The target was a thioesterase domain-containing protein from Pezizomycotina, possibly a single domain of it.

Target sequence: MRRNSPIYEFLLSDILLVSASKGVVTARLPVKLCHLNSKGTLHGTVSACLTDWAGGLAIATHGREKTGVSTDIHTTFLSTAKEGDVLEIEGRTDKVGGTLAFTSVEIRKVGEDGASGVVAMGSHTKYVKQ

Starting nanobody, numbered sequentially: QVQLQESGGGLVQAGGSLRLSCAASGHTLRTQAMGWFRQAPGKEREFVGAIILLVGSTSYADSVKDRFTISRDNAKNTVYLEMNNLKPEDTAVYYCAAANRVILSPSQQGSADYWGQGTQVTVSS

In silico complex, binder last:
Amino acid sequence: MRRNSPIYEFLLSDILLVSASKGVVTARLPVKLCHLNSKGTLHGTVSACLTDWAGGLAIATHGREKTGVSTDIHTTFLSTAKEGDVLEIEGRTDKVGGTLAFTSVEIRKVGEDGASGVVAMGSHTKYVKQ
Amino acid sequence: QVQLQESGGGLVQAGGSLRLSCAASGHTLRTQAMGWFRQAPGKEREFVGAIILLVGSTSYADSVKDRFTISRDNAKNTVYLEMNNLKPEDTAVYYCAAANRVILSPSQQGSADYWGQGTQVTVSS
């Protein structure tokens, strides 16, 4: 979101923001054909893209003029999703310092409770010094 | 339906500043992003910048980055475009756009759901 991104435009064009408050964003993304790997399940790069995107957006809720550059993005793939599922993405800031900001991202399927509904978890650290 | 009303356009010397406003009215509950496009005579409409209304996060075309700033006043359903260090090549009709999605694409098609009528900005050398 820092600049126009063809990757975000391609993968996340249908993403909807559900809520935002200081340090927390929640969004939803319907899984469509363009999000699938050759097995017809959610491509891991989509989960990684969401980790990148939601972490950056969570930092932006703190009102900083620049969102910075990523130093680390880590995504753990826990389960899968299929076309027609709706993903719910929560990004939160764990710490926002003068130089580094640390975020966590959770990606779940809407309508599935508990640990079995978690598709991916990630972290995203950004260098945010002006 | 959402209606967008631009204001603040005009004639300004190169190096000068202008502030454009876009007031949104009507059915605005689903609007997630607002932004600005511009069209110079004989050219295609191009993206200028956008803001995510719930978060305040902004994005800009490279040609205006660091010179233009988008801000919002959610109480007034209004977004602003502050244009500084204006150049003759910034001369265009500036259009406000709104979308029911977070990503307001640089492409004209498919991303904006509503358009304003446009306001003329003319930068003289």

All structures and changes in binding described here were predicted, not measured.

The first trial made L54I/V55A in the binder's CDR2, where L54 lay against target L17 and A20, and V55 against the target's helical L57, A60 and T61. The pair presumably made a far poorer binder than the starting design. No reliable pose emerged, perhaps because reshaping one hydrophobic side chain and shortening its neighbor spoiled their fit.

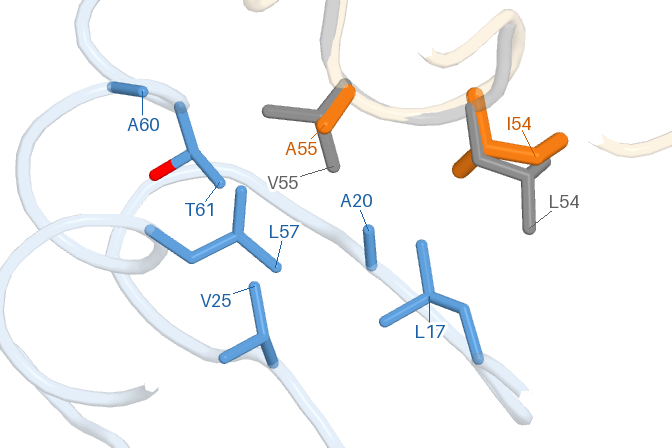
L54I/V55A laid onto the earlier pose near target L17, A20, L57, A60 and T61, with old side chains gray, new ones orange and target residues blue. Throughout, dashed lines are the polar contacts of just the one model drawn; some don't hold up in repeat predictions, and the text doesn't count them.

Next came S105G/S111R in CDR3, where S105 grazed target E9 and S111 had no lasting contact. In this binder, the pair boosted predicted binding, and it became the working design. Neither new residue gained a contact, but framework Y60 formed backbone hydrogen bonds with target R2 and N4, and binder I103 reached target S13. Glycine's flexibility may have let the nanobody settle differently, though neither substitution was tested alone.

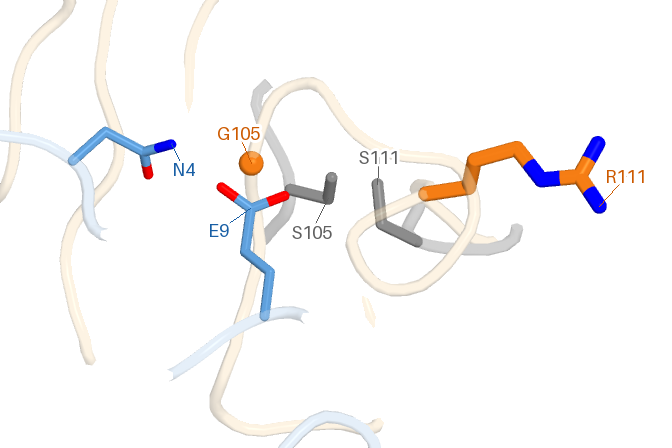
S105G/S111R with target N4 and E9.

S57D/V102A changed S57 in CDR2, which brushed target L57 and A60, and V102 in CDR3, which rested on target I15, L16 and L17. With both, engagement was predicted to be enhanced, and they were carried forward. D57 formed a salt bridge with target R2 and packed against target L57, while A102 kept only L17. Binder I103 traded target Y8 and S13 for W53, and Q108 hydrogen-bonded to the target E9 backbone. Charge pairing and room for CDR3 to shift could both have contributed.

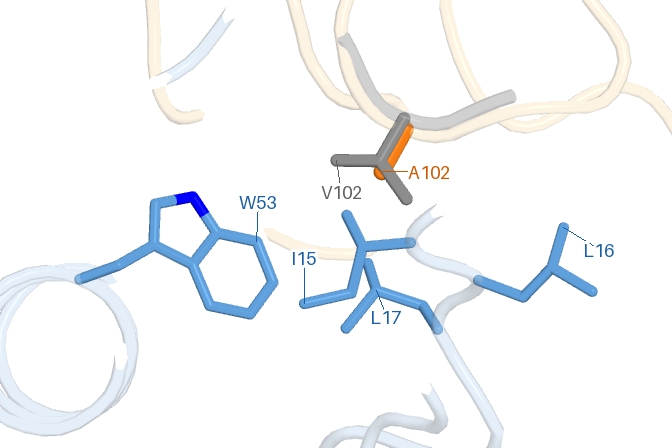
V102A with target I15, L16, L17 and W53.

In S59G/R111A, CDR2's S59 had packed against target N4, while R111 by now touched target S13 and formed a salt bridge with D14. The computed verdict was strongly destabilizing for binding. G59 only skimmed the target, A111 lost hold, and binder L54 and V55 shed contacts. A lost charge pair and a looser CDR2 were plausible causes.

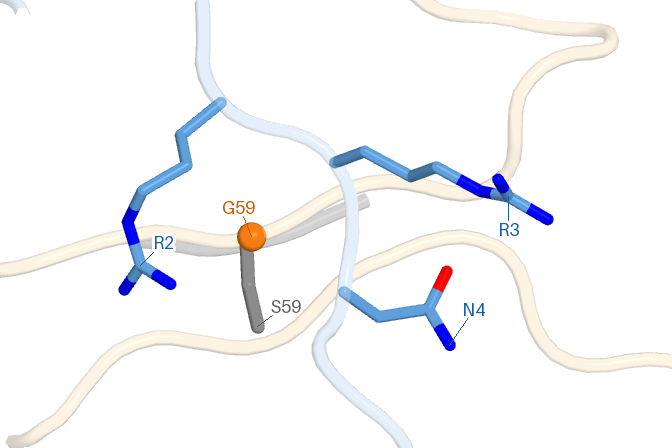
S59G with target R2, R3 and N4.

V55L/S107F replaced V55, seated on target L57, A60 and T61, and CDR3's S107, which hydrogen-bonded to target E9 through backbone and side chain. When these were introduced, the modelled complex was much weaker, with no dependable pose. Leucine may have crowded the helix, and phenylalanine had no hydroxyl to offer the glutamate.

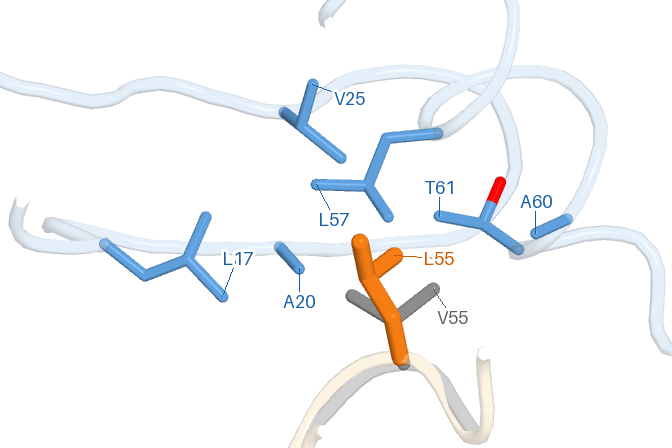
V55L laid onto the earlier pose near target L17, L57, A60 and T61.

R101F/P106A altered two CDR3 residues: R101 lay along target D14 and L16, pairing with D14's charge, and P106 rested on target N4. This variant was expected to bind far worse. It could not be placed with confidence, possibly because it gave up both a salt bridge and proline's restraint on the loop.

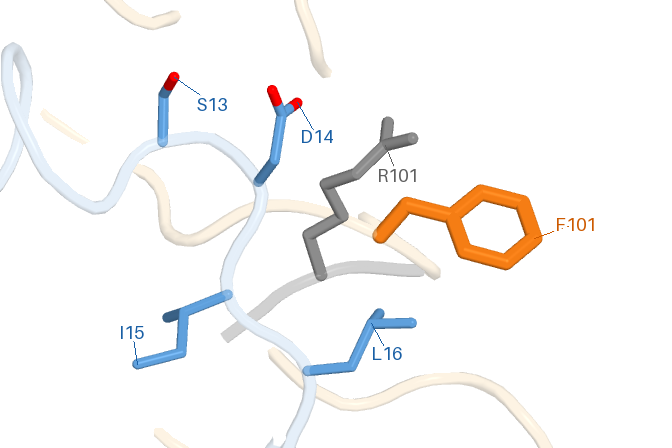
R101F laid onto the earlier pose near target S13, D14, I15 and L16.

I103K/R111Y replaced I103, nestled among target E9, L12, I15 and W53, along with R111, the partner of target S13 and D14. The result was presumably far inferior to the working design, and no trustworthy pose was found. Lysine probably suited that largely hydrophobic patch poorly despite the nearby E9, and tyrosine could not supply arginine's charge.

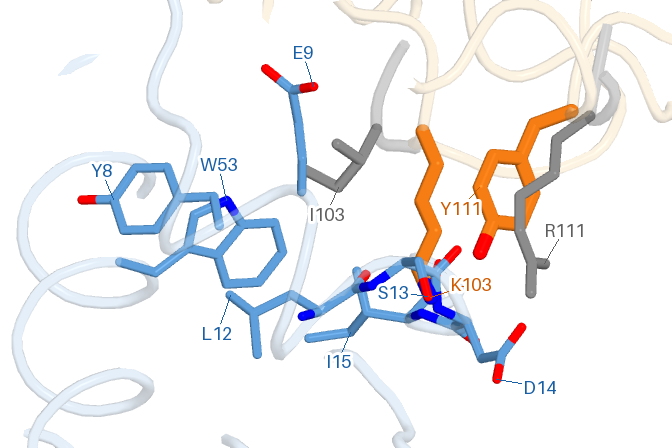
I103K/R111Y laid onto the earlier pose near target E9, L12, D14, I15 and W53.

S107H changed only the serine that hydrogen-bonded to target E9. It reduced predicted binding. Histidine kept those bonds, but binder T58 lost its backbone bond to target R2, and framework K65 and T69 left target M1. The larger ring may have tilted the nanobody away from the target's N-terminus.

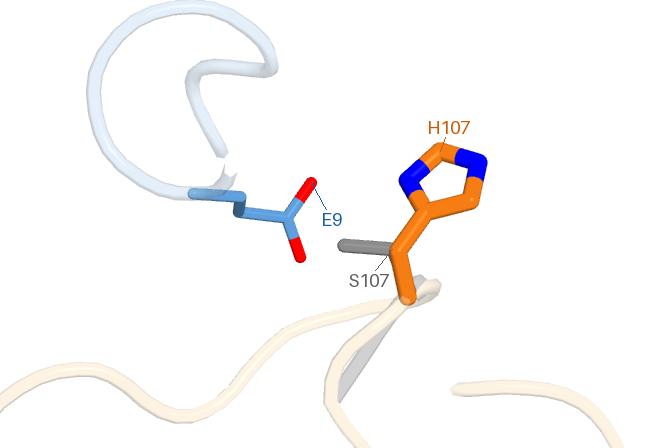
S107H with target E9.

R101A/P106G removed the arginine on target D14 and L16 and the proline on target N4. With this pair, engagement was likely to be severely impaired. A101 still touched D14 without a salt bridge, and G106 made a backbone hydrogen bond to N4, but binder T58, S59 and K65 lost N-terminal contacts. The new bond apparently could not offset the lost charge and rigidity.

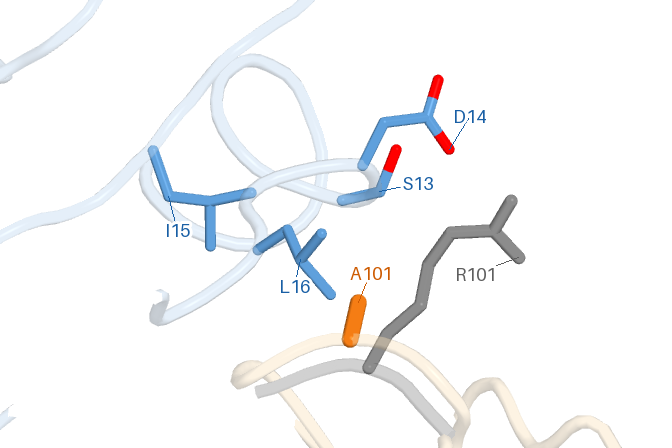
R101A with target S13, D14, I15 and L16.

A112I enlarged a CDR3 residue that had no persistent contact with the target. The prediction was stabilizing for binding, and it joined the working design. I112 also stayed clear of the target. Binder I103 regained target Y8, while S59 and R101 lost packing, though R101 kept its salt bridge. These contacts did not readily explain the gain; isoleucine may have supported the loop's shape.

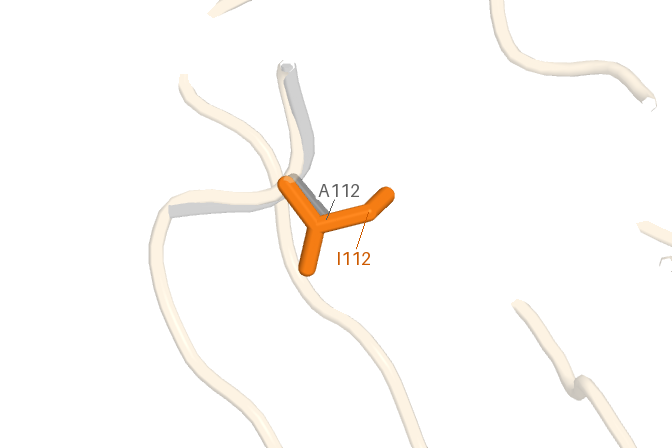
A112I, with no target residue close enough to be drawn.

S59N/R111A changed S59, now only brushing target R2, R3 and N4, and R111, still on target S13 and D14. The modelled complex was weaker with them. N59 packed against N4 while A111 made no steady contact, suggesting that the added packing did not repay the lost salt bridge.

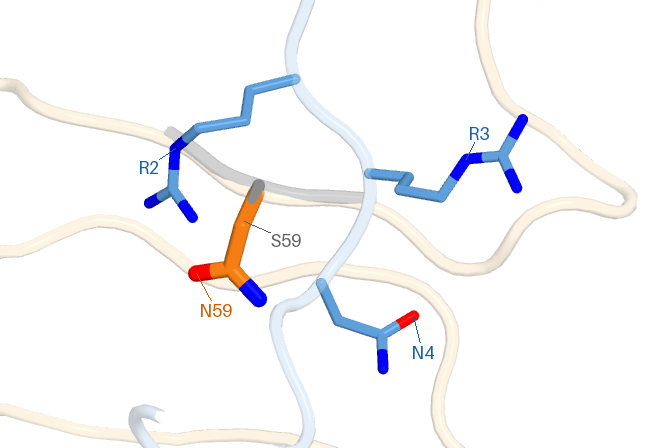
S59N with target R2, R3 and N4.

D57K/R111A took away two salt bridges, binder D57 to target R2 and binder R111 to target D14, along with their packing on target L57 and S13. The variant was predicted to bind much worse and had no convincing pose. Lysine would also have faced the like charge of R2, probably compounding the loss.

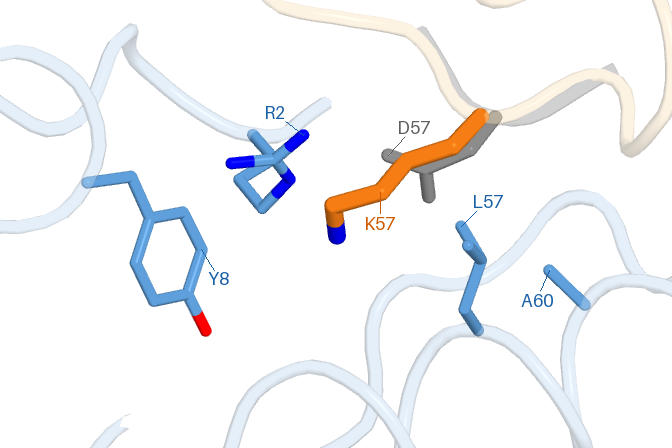
D57K laid onto the earlier pose near target R2, Y8, L57 and A60.

G105R put a long, positive side chain where glycine barely reached target E9. This presumably left the binder far inferior to the working design. R105 packed against target N4 without pairing with E9, and framework F47 and Y60 both lost their hold on N4. Since serine had been tolerated here, arginine's bulk was the likely trouble.

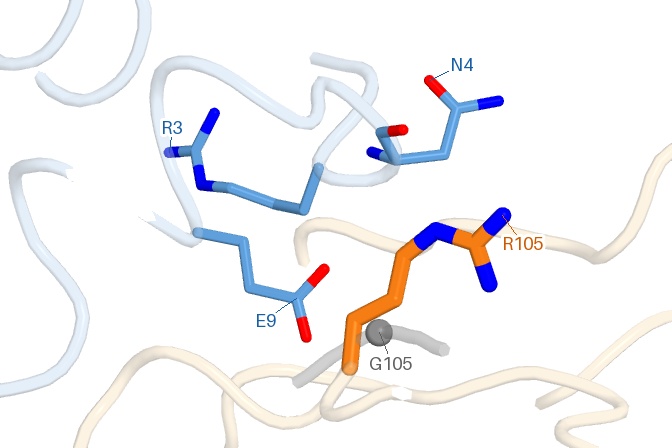
G105R with target R3, N4 and E9.

S59A/R101F replaced the serine skimming target R2, R3 and N4 and the arginine paired with target D14. Together they lowered predicted binding. A59 packed against N4, but F101 only grazed target S13, I15 and L16. The ring seemingly found too little hydrophobic contact to make up for the salt bridge.

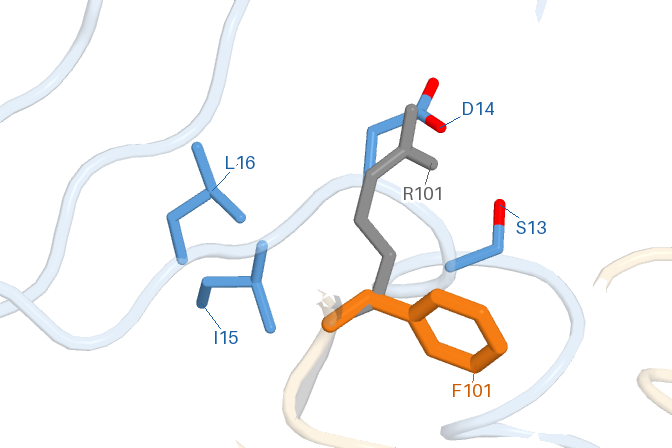
R101F with target S13, D14, I15 and L16.

P106G, alone this time, removed the proline resting on target N4. Engagement was expected to be greatly impaired. G106 hardly touched N4 or E9, binder R101 lost its salt bridge to target D14, and T58 its bond to target R2. Such distant losses suggested that proline held CDR3 in shape, consistent with both earlier trials that replaced it.

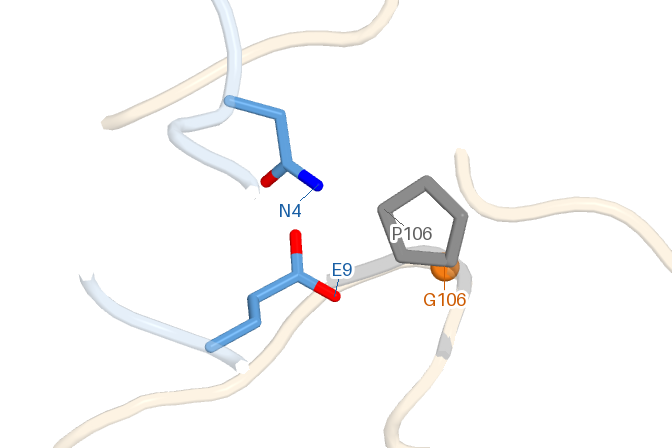
P106G with target N4 and E9.

D57L/N100G changed D57, which paired with target R2 and packed on target L57, and CDR3's N100, which brushed target L16. The computed effect was destabilizing for binding. The new leucine touched R2 without a charge to match it, and G100 still brushed L16. Binder V55 lost target A60 and T61, and T58 its bond to R2, so aspartate may have helped anchor CDR2.

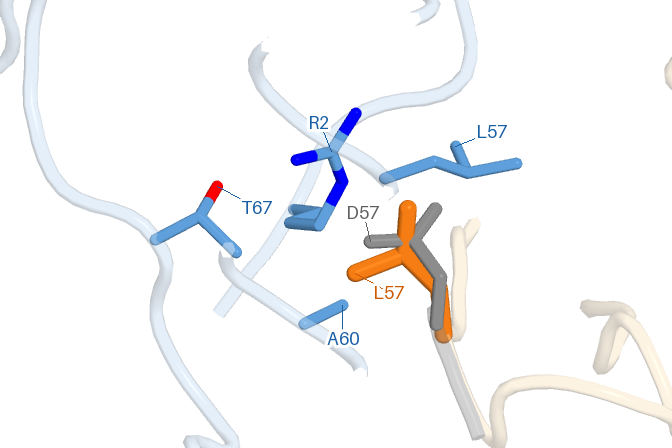
D57L with target R2, L57, A60 and T67.

S107R/R111G replaced the serine bonded to target E9 and the arginine on target S13 and D14. With these introduced, the predicted complex was much weaker. R107 kept only the backbone hydrogen bond and formed no salt bridge with E9, while G111 lost contact. Two polar interactions were gone, and either loss could have mattered.

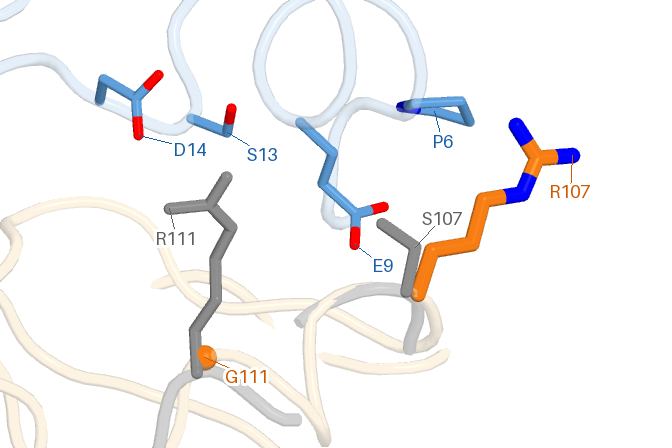
S107R/R111G with target P6, E9, S13 and D14.

The best design overall carried S57D/V102A/S105G/S111R/A112I. It was predicted to bind far better than the start, with a confidently modelled interface.

Final sequence: QVQLQESGGGLVQAGGSLRLSCAASGHTLRTQAMGWFRQAPGKEREFVGAIILLVGDTSYADSVKDRFTISRDNAKNTVYLEMNNLKPEDTAVYYCAAANRAILGPSQQGRIDYWGQGTQVTVSS

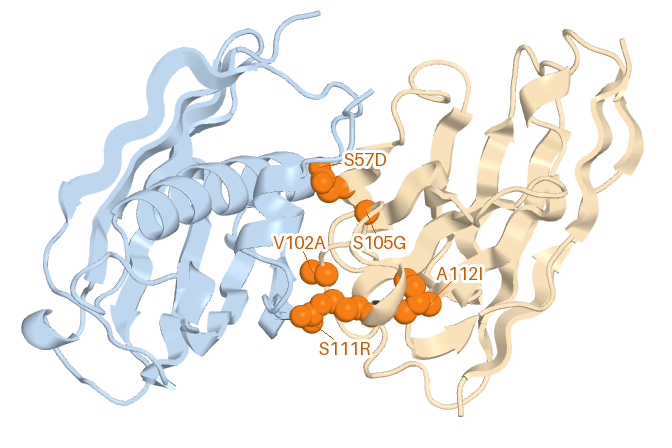
The whole final complex, with the target pale blue, the binder pale orange and side chains that differ from the start as orange spheres.

For this target, the predictions favored hydrophobic packing flanked by matched charges. Binder I103 sat among target Y8, E9, L12, I15 and W53. Binder V55 met target L57, A60 and T61, L54 met S19 and A20, and Q32 and A102 covered L17. Around these, the models favored an acid at binder 57 facing target R2, and arginines at 101 and 111 facing D14. Every variant that removed one of these charges was predicted to be worse, though each also carried another substitution.

Binder S107 and Q108 supplied hydrogen bonds to target E9. The target's N-terminus was held by binder T58 and the framework, notably Y60 through backbone bonds and D62 through a salt bridge to target R3.

The single substitutions gave the clearest guidance: the predictions favored a small residue at 105, proline at 106, serine over histidine at 107, and isoleucine over alanine at 112, even without a direct contact. They argued against bulk at 105 or 107 and glycine at 106 and, less directly, against a charge at 103, a positive residue at 57, or resizing V55.